The target is a Uma2 family endonuclease from a Chloroflexota bacterium, or possibly one domain of it.

Target sequence: MVTTEAQTPTVQETEIDPDGLPAPFRLKLPTDWALSDEALIALSDLNEPWQLELTANGELVIMAPEGPESSERASEIGADVAIWNRLARGGHVFGAQLGVRNYDDGSLRAPDVAWMSNEGWDQRDPERGFLSNCPEFIVEVVSPSSSFRQQREKMLEWMSKGALLGWLVDPFREIVVIFRPDTEPEQLDRPDTLSGEDVCEGLEVNLERIWK

The starting design was a three-helix minibinder of 72 residues: MTEAKRILYDIGEEASALAEAGKLDLAEVKRKENKFKNFVEKYPDNKQLAKAGTILKQTMAFLIIEYKKRKS

The site lay near the target's N-terminus and was largely hydrophobic. It took in a strand carrying F25, L27 and K28, a loop with P30 and W33, and a helix presenting A39, L43, L46 and N47, with W50 just beyond. Binder helix 1 followed the strand, while helix 3 stretched from target W50 to W33. All structures and binding changes described here were computed predictions, with nothing measured at the bench. Each mutant was built on, and compared with, the best design so far, called the reference.

With G12→Y, Q58→H and T59→I, the binder came out behind the reference in predicted binding. Binder G12 had only grazed target L27 and K28, and Q58 had rested on target L46. T59 had sat among target L27, L43 and I62 while hydrogen-bonding to N47. Isoleucine lacks the hydroxyl for that bond, and tyrosine may have crowded the strand, but the mutant could not be placed reliably enough to tell.

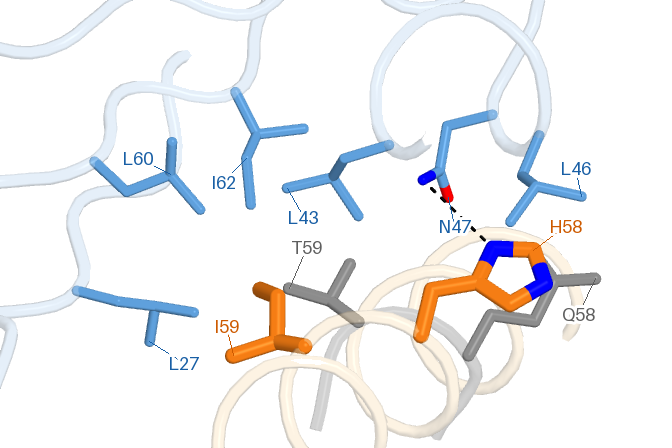
T59→I and Q58→H near target L27, L43, L46 and N47, with old side chains gray, new ones orange and target residues blue. The close-ups each come from a single predicted structure, whose polar contacts are dashed; the text goes by what most predictions agree on, which may be fewer bonds.

When the binder took D45→L, K51→H and E66→T, the complex was predicted to form less readily. Binder D45, in a loop, had had no lasting partner, whereas on helix 3, K51 had lain against target W50 and E66 against L35 and A39. The shorter replacements perhaps lost that reach, though no dependable structure emerged to show it.

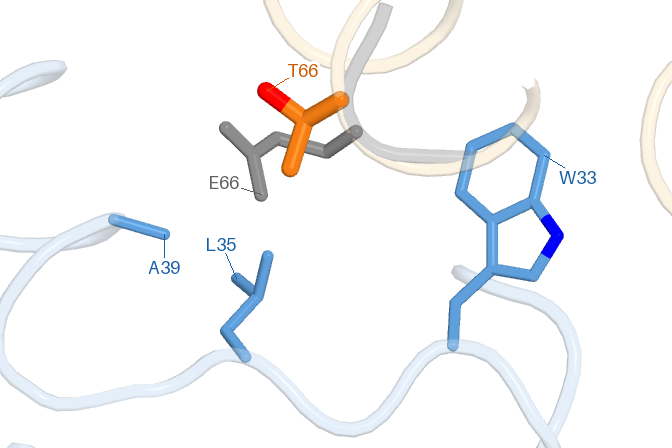
E66→T beside target W33, L35 and A39.

Next came K5→A in helix 1, which greatly enhanced predicted binding. The lysine had leaned on target P22; with alanine, the binder shifted and this position met F25. Binder A4 and Q48 also reached F25, and Q48 picked up W50, at the cost of contacts such as binder T59 with target L43. Removing a long, charged side chain probably let the helix settle against the aromatic ring. This mutant became the reference.

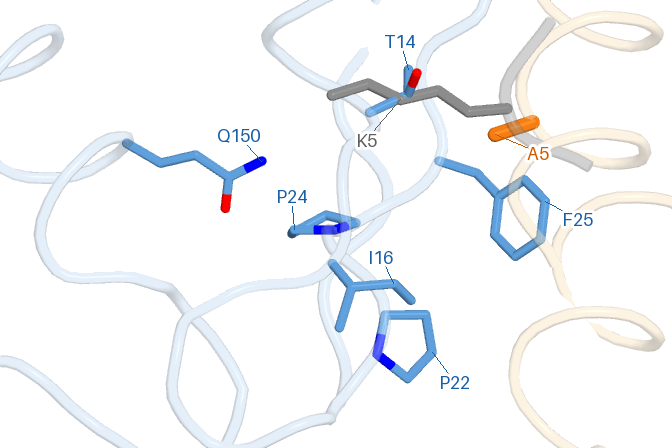
K5→A with target P22, P24 and F25 among its surroundings.

Modelled binding strength for A52→I, in helix 3, was far lower than for the reference. Alanine had touched target F25, and isoleucine added P22 and W50. However, the binder moved, taking its A4 off F25 and its Q48 off both F25 and W50. In this arrangement, the branched side chain seemed to win its contacts at its neighbours' expense.

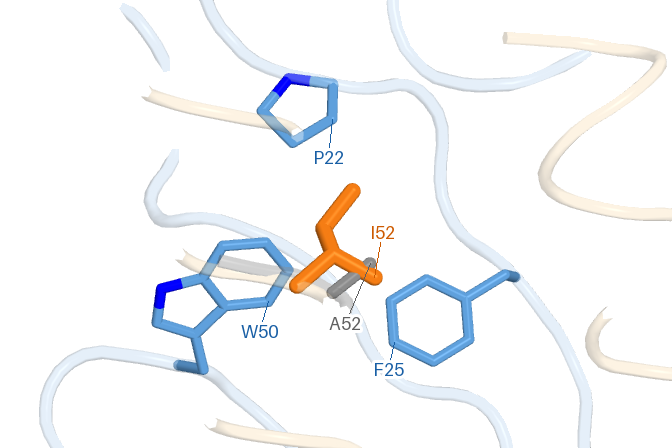
A52→I among target P22, F25 and W50, with the old binder laid onto the new pose.

The mutant carrying Y9→E, E13→V and Q48→M finished far behind the reference in the predictions. On helix 1, Y9 had lain across target R26, K28 and E59, hydrogen-bonding to E59, whereas glutamate merely brushed R26. Valine gave up the contact E13 had made with target K28, and methionine kept W50 but traded F25 for P22. Losing the tyrosine's broad face was a plausible cost, although the mutations could not be separated.

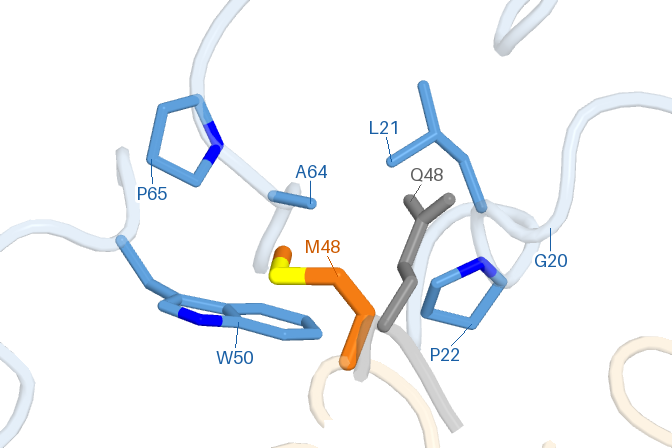
Q48→M near target P22 and W50, with the old binder superposed on the new pose.

With G12→Q, Q48→W and A52→W, the complex was expected to form far less readily. Locally, each looked productive: glutamine hydrogen-bonded to the backbone of target R26, binder W48 met target P22, W50 and A64, and binder W52 lay against F25 and W50 while bonding to the A23 backbone. Yet binder A4, A5 and L8 all left F25, suggesting that the combined bulk had displaced helix 1.

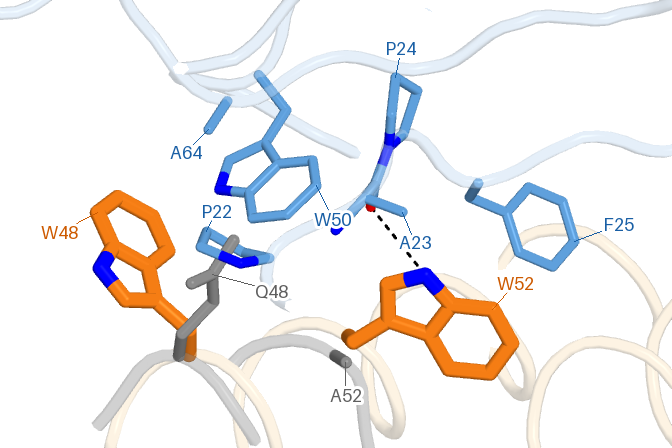
Q48→W and A52→W near target P22, A23, F25 and W50, with the old binder overlaid on the new pose.

G12→A was examined alone, and it diminished predicted binding. Glycine had skimmed target L27 and K28, and alanine only skimmed L27. The binder shifted, its Y9 moving from target R26 to F25 as A4 and A5 lost that ring. Helix 1 may have passed too close to the strand here to accept even a methyl group.

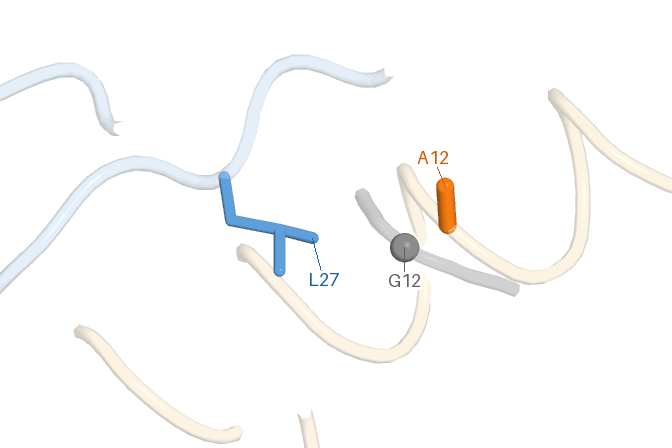
G12→A beside target L27, with the old binder laid onto the new pose.

Computed affinity with R6→W, K51→F and F62→Y was far lower than for the reference. R6, on helix 1, had made no persistent contact. K51 had hydrogen-bonded to target N47 and lain along W50, and F62 had nestled against target A39, A42 and L43. There was no trustworthy pose to inspect, but phenylalanine could not have kept the lysine's bond, and a tyrosine hydroxyl may have suited that nonpolar patch poorly.

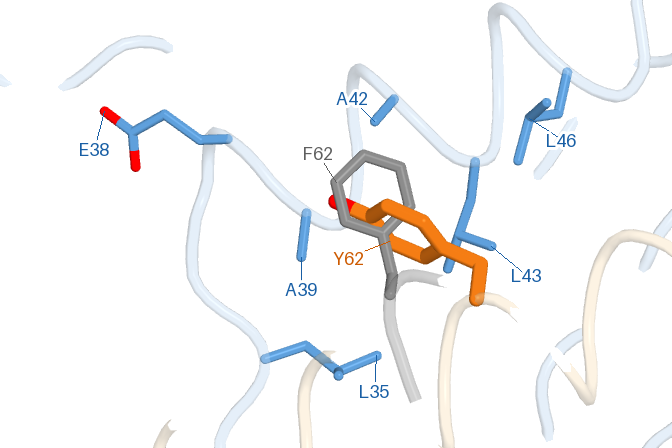
F62→Y facing target A39, A42, L43 and L46.

On its own, K47→I came out far behind the reference in predicted binding. The lysine, at the start of helix 3, had scarcely reached target W50, and isoleucine found no stable partner. The binder nevertheless moved, parting its A4 and A5 from target F25 and its Y9 from K28. The contacts at the mutated position did not explain so large a loss.

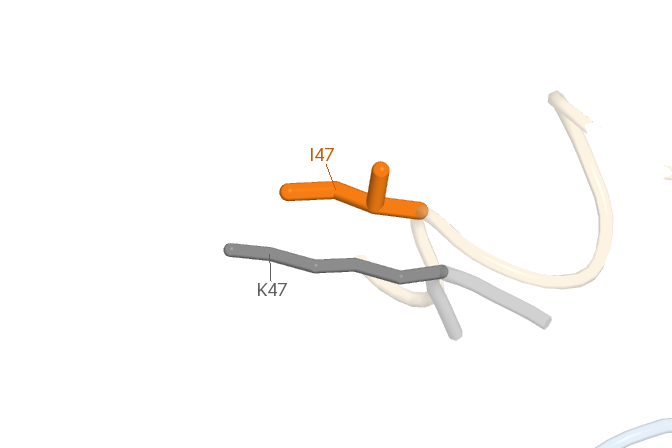
K47→I with the old binder superposed on the new pose and no target residue near enough to draw.

Given A5→I, E13→W and E66→L, the binder was predicted to form its complex far less readily. The original residues had touched target F25, K28 and W33, respectively. A β-branched residue might have fitted badly against F25, and tryptophan removed a negative charge beside K28, but with the binder's placement uncertain, these remained guesses.

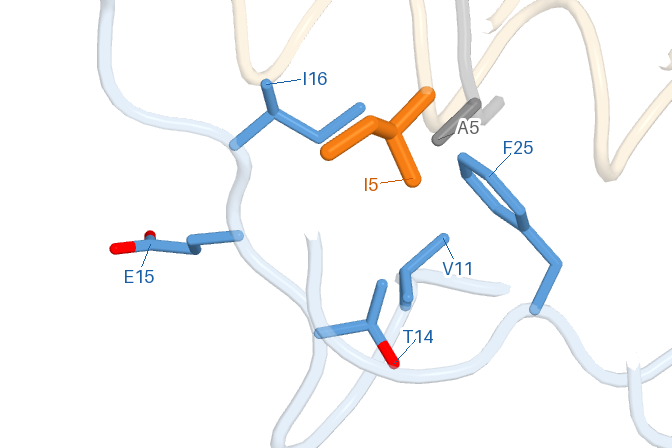
A5→I near target T14, I16 and F25.

The single mutation Y9→N sharply diminished modelled binding. The tyrosine's contacts with target R26, K28 and E59 disappeared, hydrogen bond included, leaving asparagine with a glancing touch on P24. Binder A4 and A5 also slipped off F25, and E13 off K28. As with glutamate earlier, a smaller polar side chain apparently could not replace the ring.

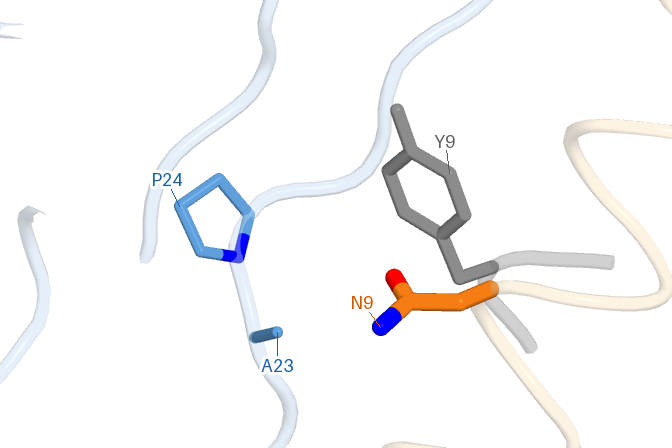
Y9→N beside target A23 and P24, with the old binder overlaid on the new pose.

Predicted binding strength with A15→T, V29→L and K71→F was higher than for the reference. None of the old side chains had engaged the target consistently. Now T15 on helix 1 met target L27, while binder L29 on helix 2 and F71 on helix 3 both reached target W33. The pose changed too: binder A4 and A5 left F25 and Y9 left R26, while S16 and A19 gained K28. Extra nonpolar cover on W33 and L27 probably outweighed those losses, though no single mutation could be credited. All three were carried forward in the new reference.

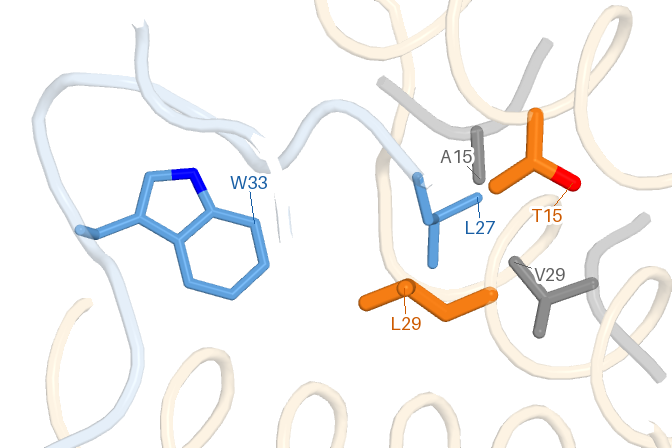
A15→T and V29→L with target L27 and W33, the old binder laid onto the new pose.

R70→I, near the end of helix 3, fell behind that reference in the predictions. Both side chains lay against target W33, but only arginine hydrogen-bonded to the D32 backbone. Farther along the interface, binder K51 also lost its bond to target N47. This edge of the site seemed to suit a long side chain with a polar tip.

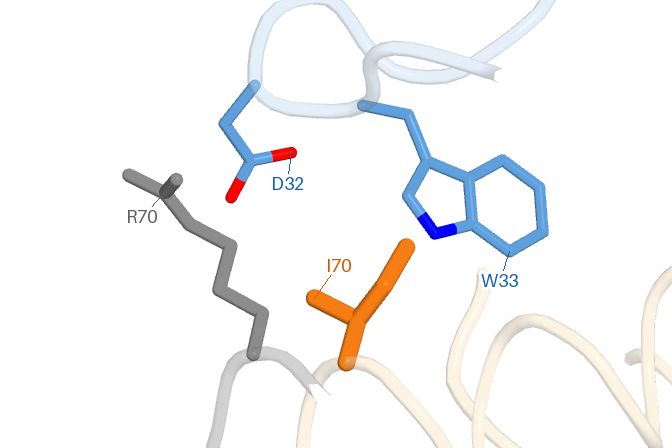
R70→I beside target D32 and W33.

When A52→I was made in the current reference, the complex was predicted to form more readily. Here alanine had hardly reached target I62, and isoleucine bridged F25, W50 and I62 without displacing the binder. Binder L8 lost F25, but M1 met target G20 and T2 formed a backbone-to-backbone hydrogen bond with D19. The intervening change of pose had presumably opened room for a side chain that was very costly before. This mutant became the reference.

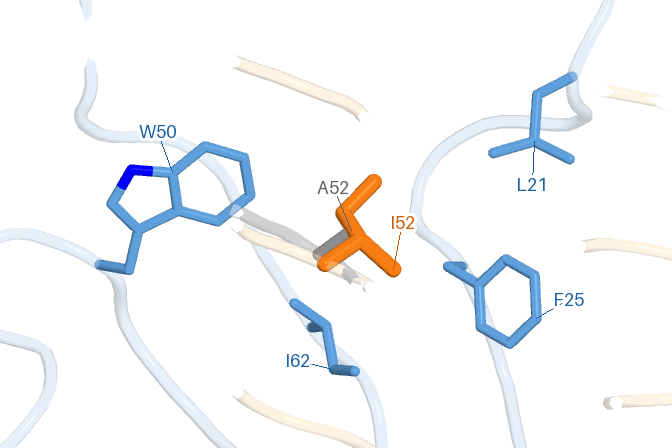
A52→I among target L21, F25, W50 and I62.

A5→L left predicted binding essentially unaffected. Alanine had by now been resting on target D19 and L21, whereas leucine held no steady contact. Binder M1 and T2 let go of the target loop as L8 and Y9 gained F25, and these changes may have cancelled. This tolerance hinted that lysine's drawback here had been more than size, although the surroundings had since changed. Alanine was kept.

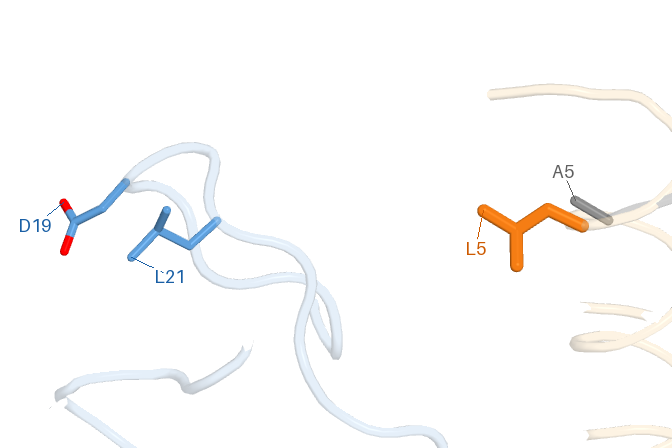
A5→L near target D19 and L21.

The best design overall carried K5→A, A15→T, V29→L, A52→I and K71→F. It was predicted to bind far better than the start, and its interface was modelled with confidence.

Final sequence: MTEAARILYDIGEETSALAEAGKLDLAELKRKENKFKNFVEKYPDNKQLAKIGTILKQTMAFLIIEYKKRFS

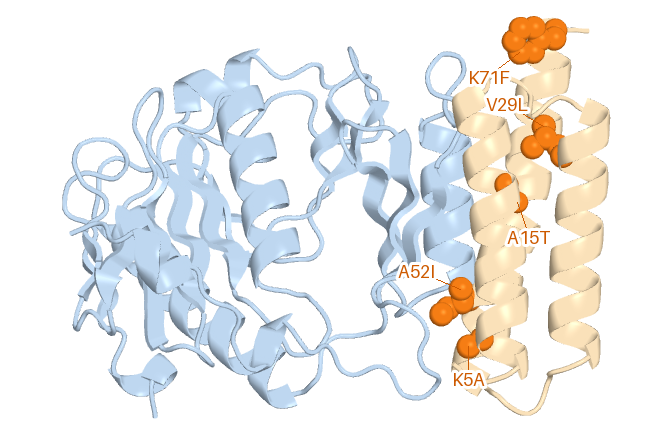
The whole final complex, with the target pale blue, the binder pale orange and side chains that differ from the start as orange spheres.

Taken together, the predictions favored a binder whose helix 3 laid a mostly nonpolar face across the site, with I52, I55 and L56 over target F25, W50 and I62, and F62 on the helix bearing A39 and L43. They favored surrounding target W33 with aliphatic and aromatic side chains, here binder L29, L63, Y67 and F71. At the margins, long polar residues able both to pack and to hydrogen-bond seemed preferred, most clearly R70, since K51 and E66 were changed only in combinations.

Along helix 1, the predictions favored an uncharged alanine or leucine at position 5, tyrosine at 9 and glycine at 12, with T15 against target L27. They disfavored smaller polar residues at 9, added bulk at 12, and isoleucine in place of K47 or R70. Extra hydrophobic bulk appeared to pay only where the pose left room for it, so a choice such as isoleucine at 52 had to be judged together with the rest of the binder.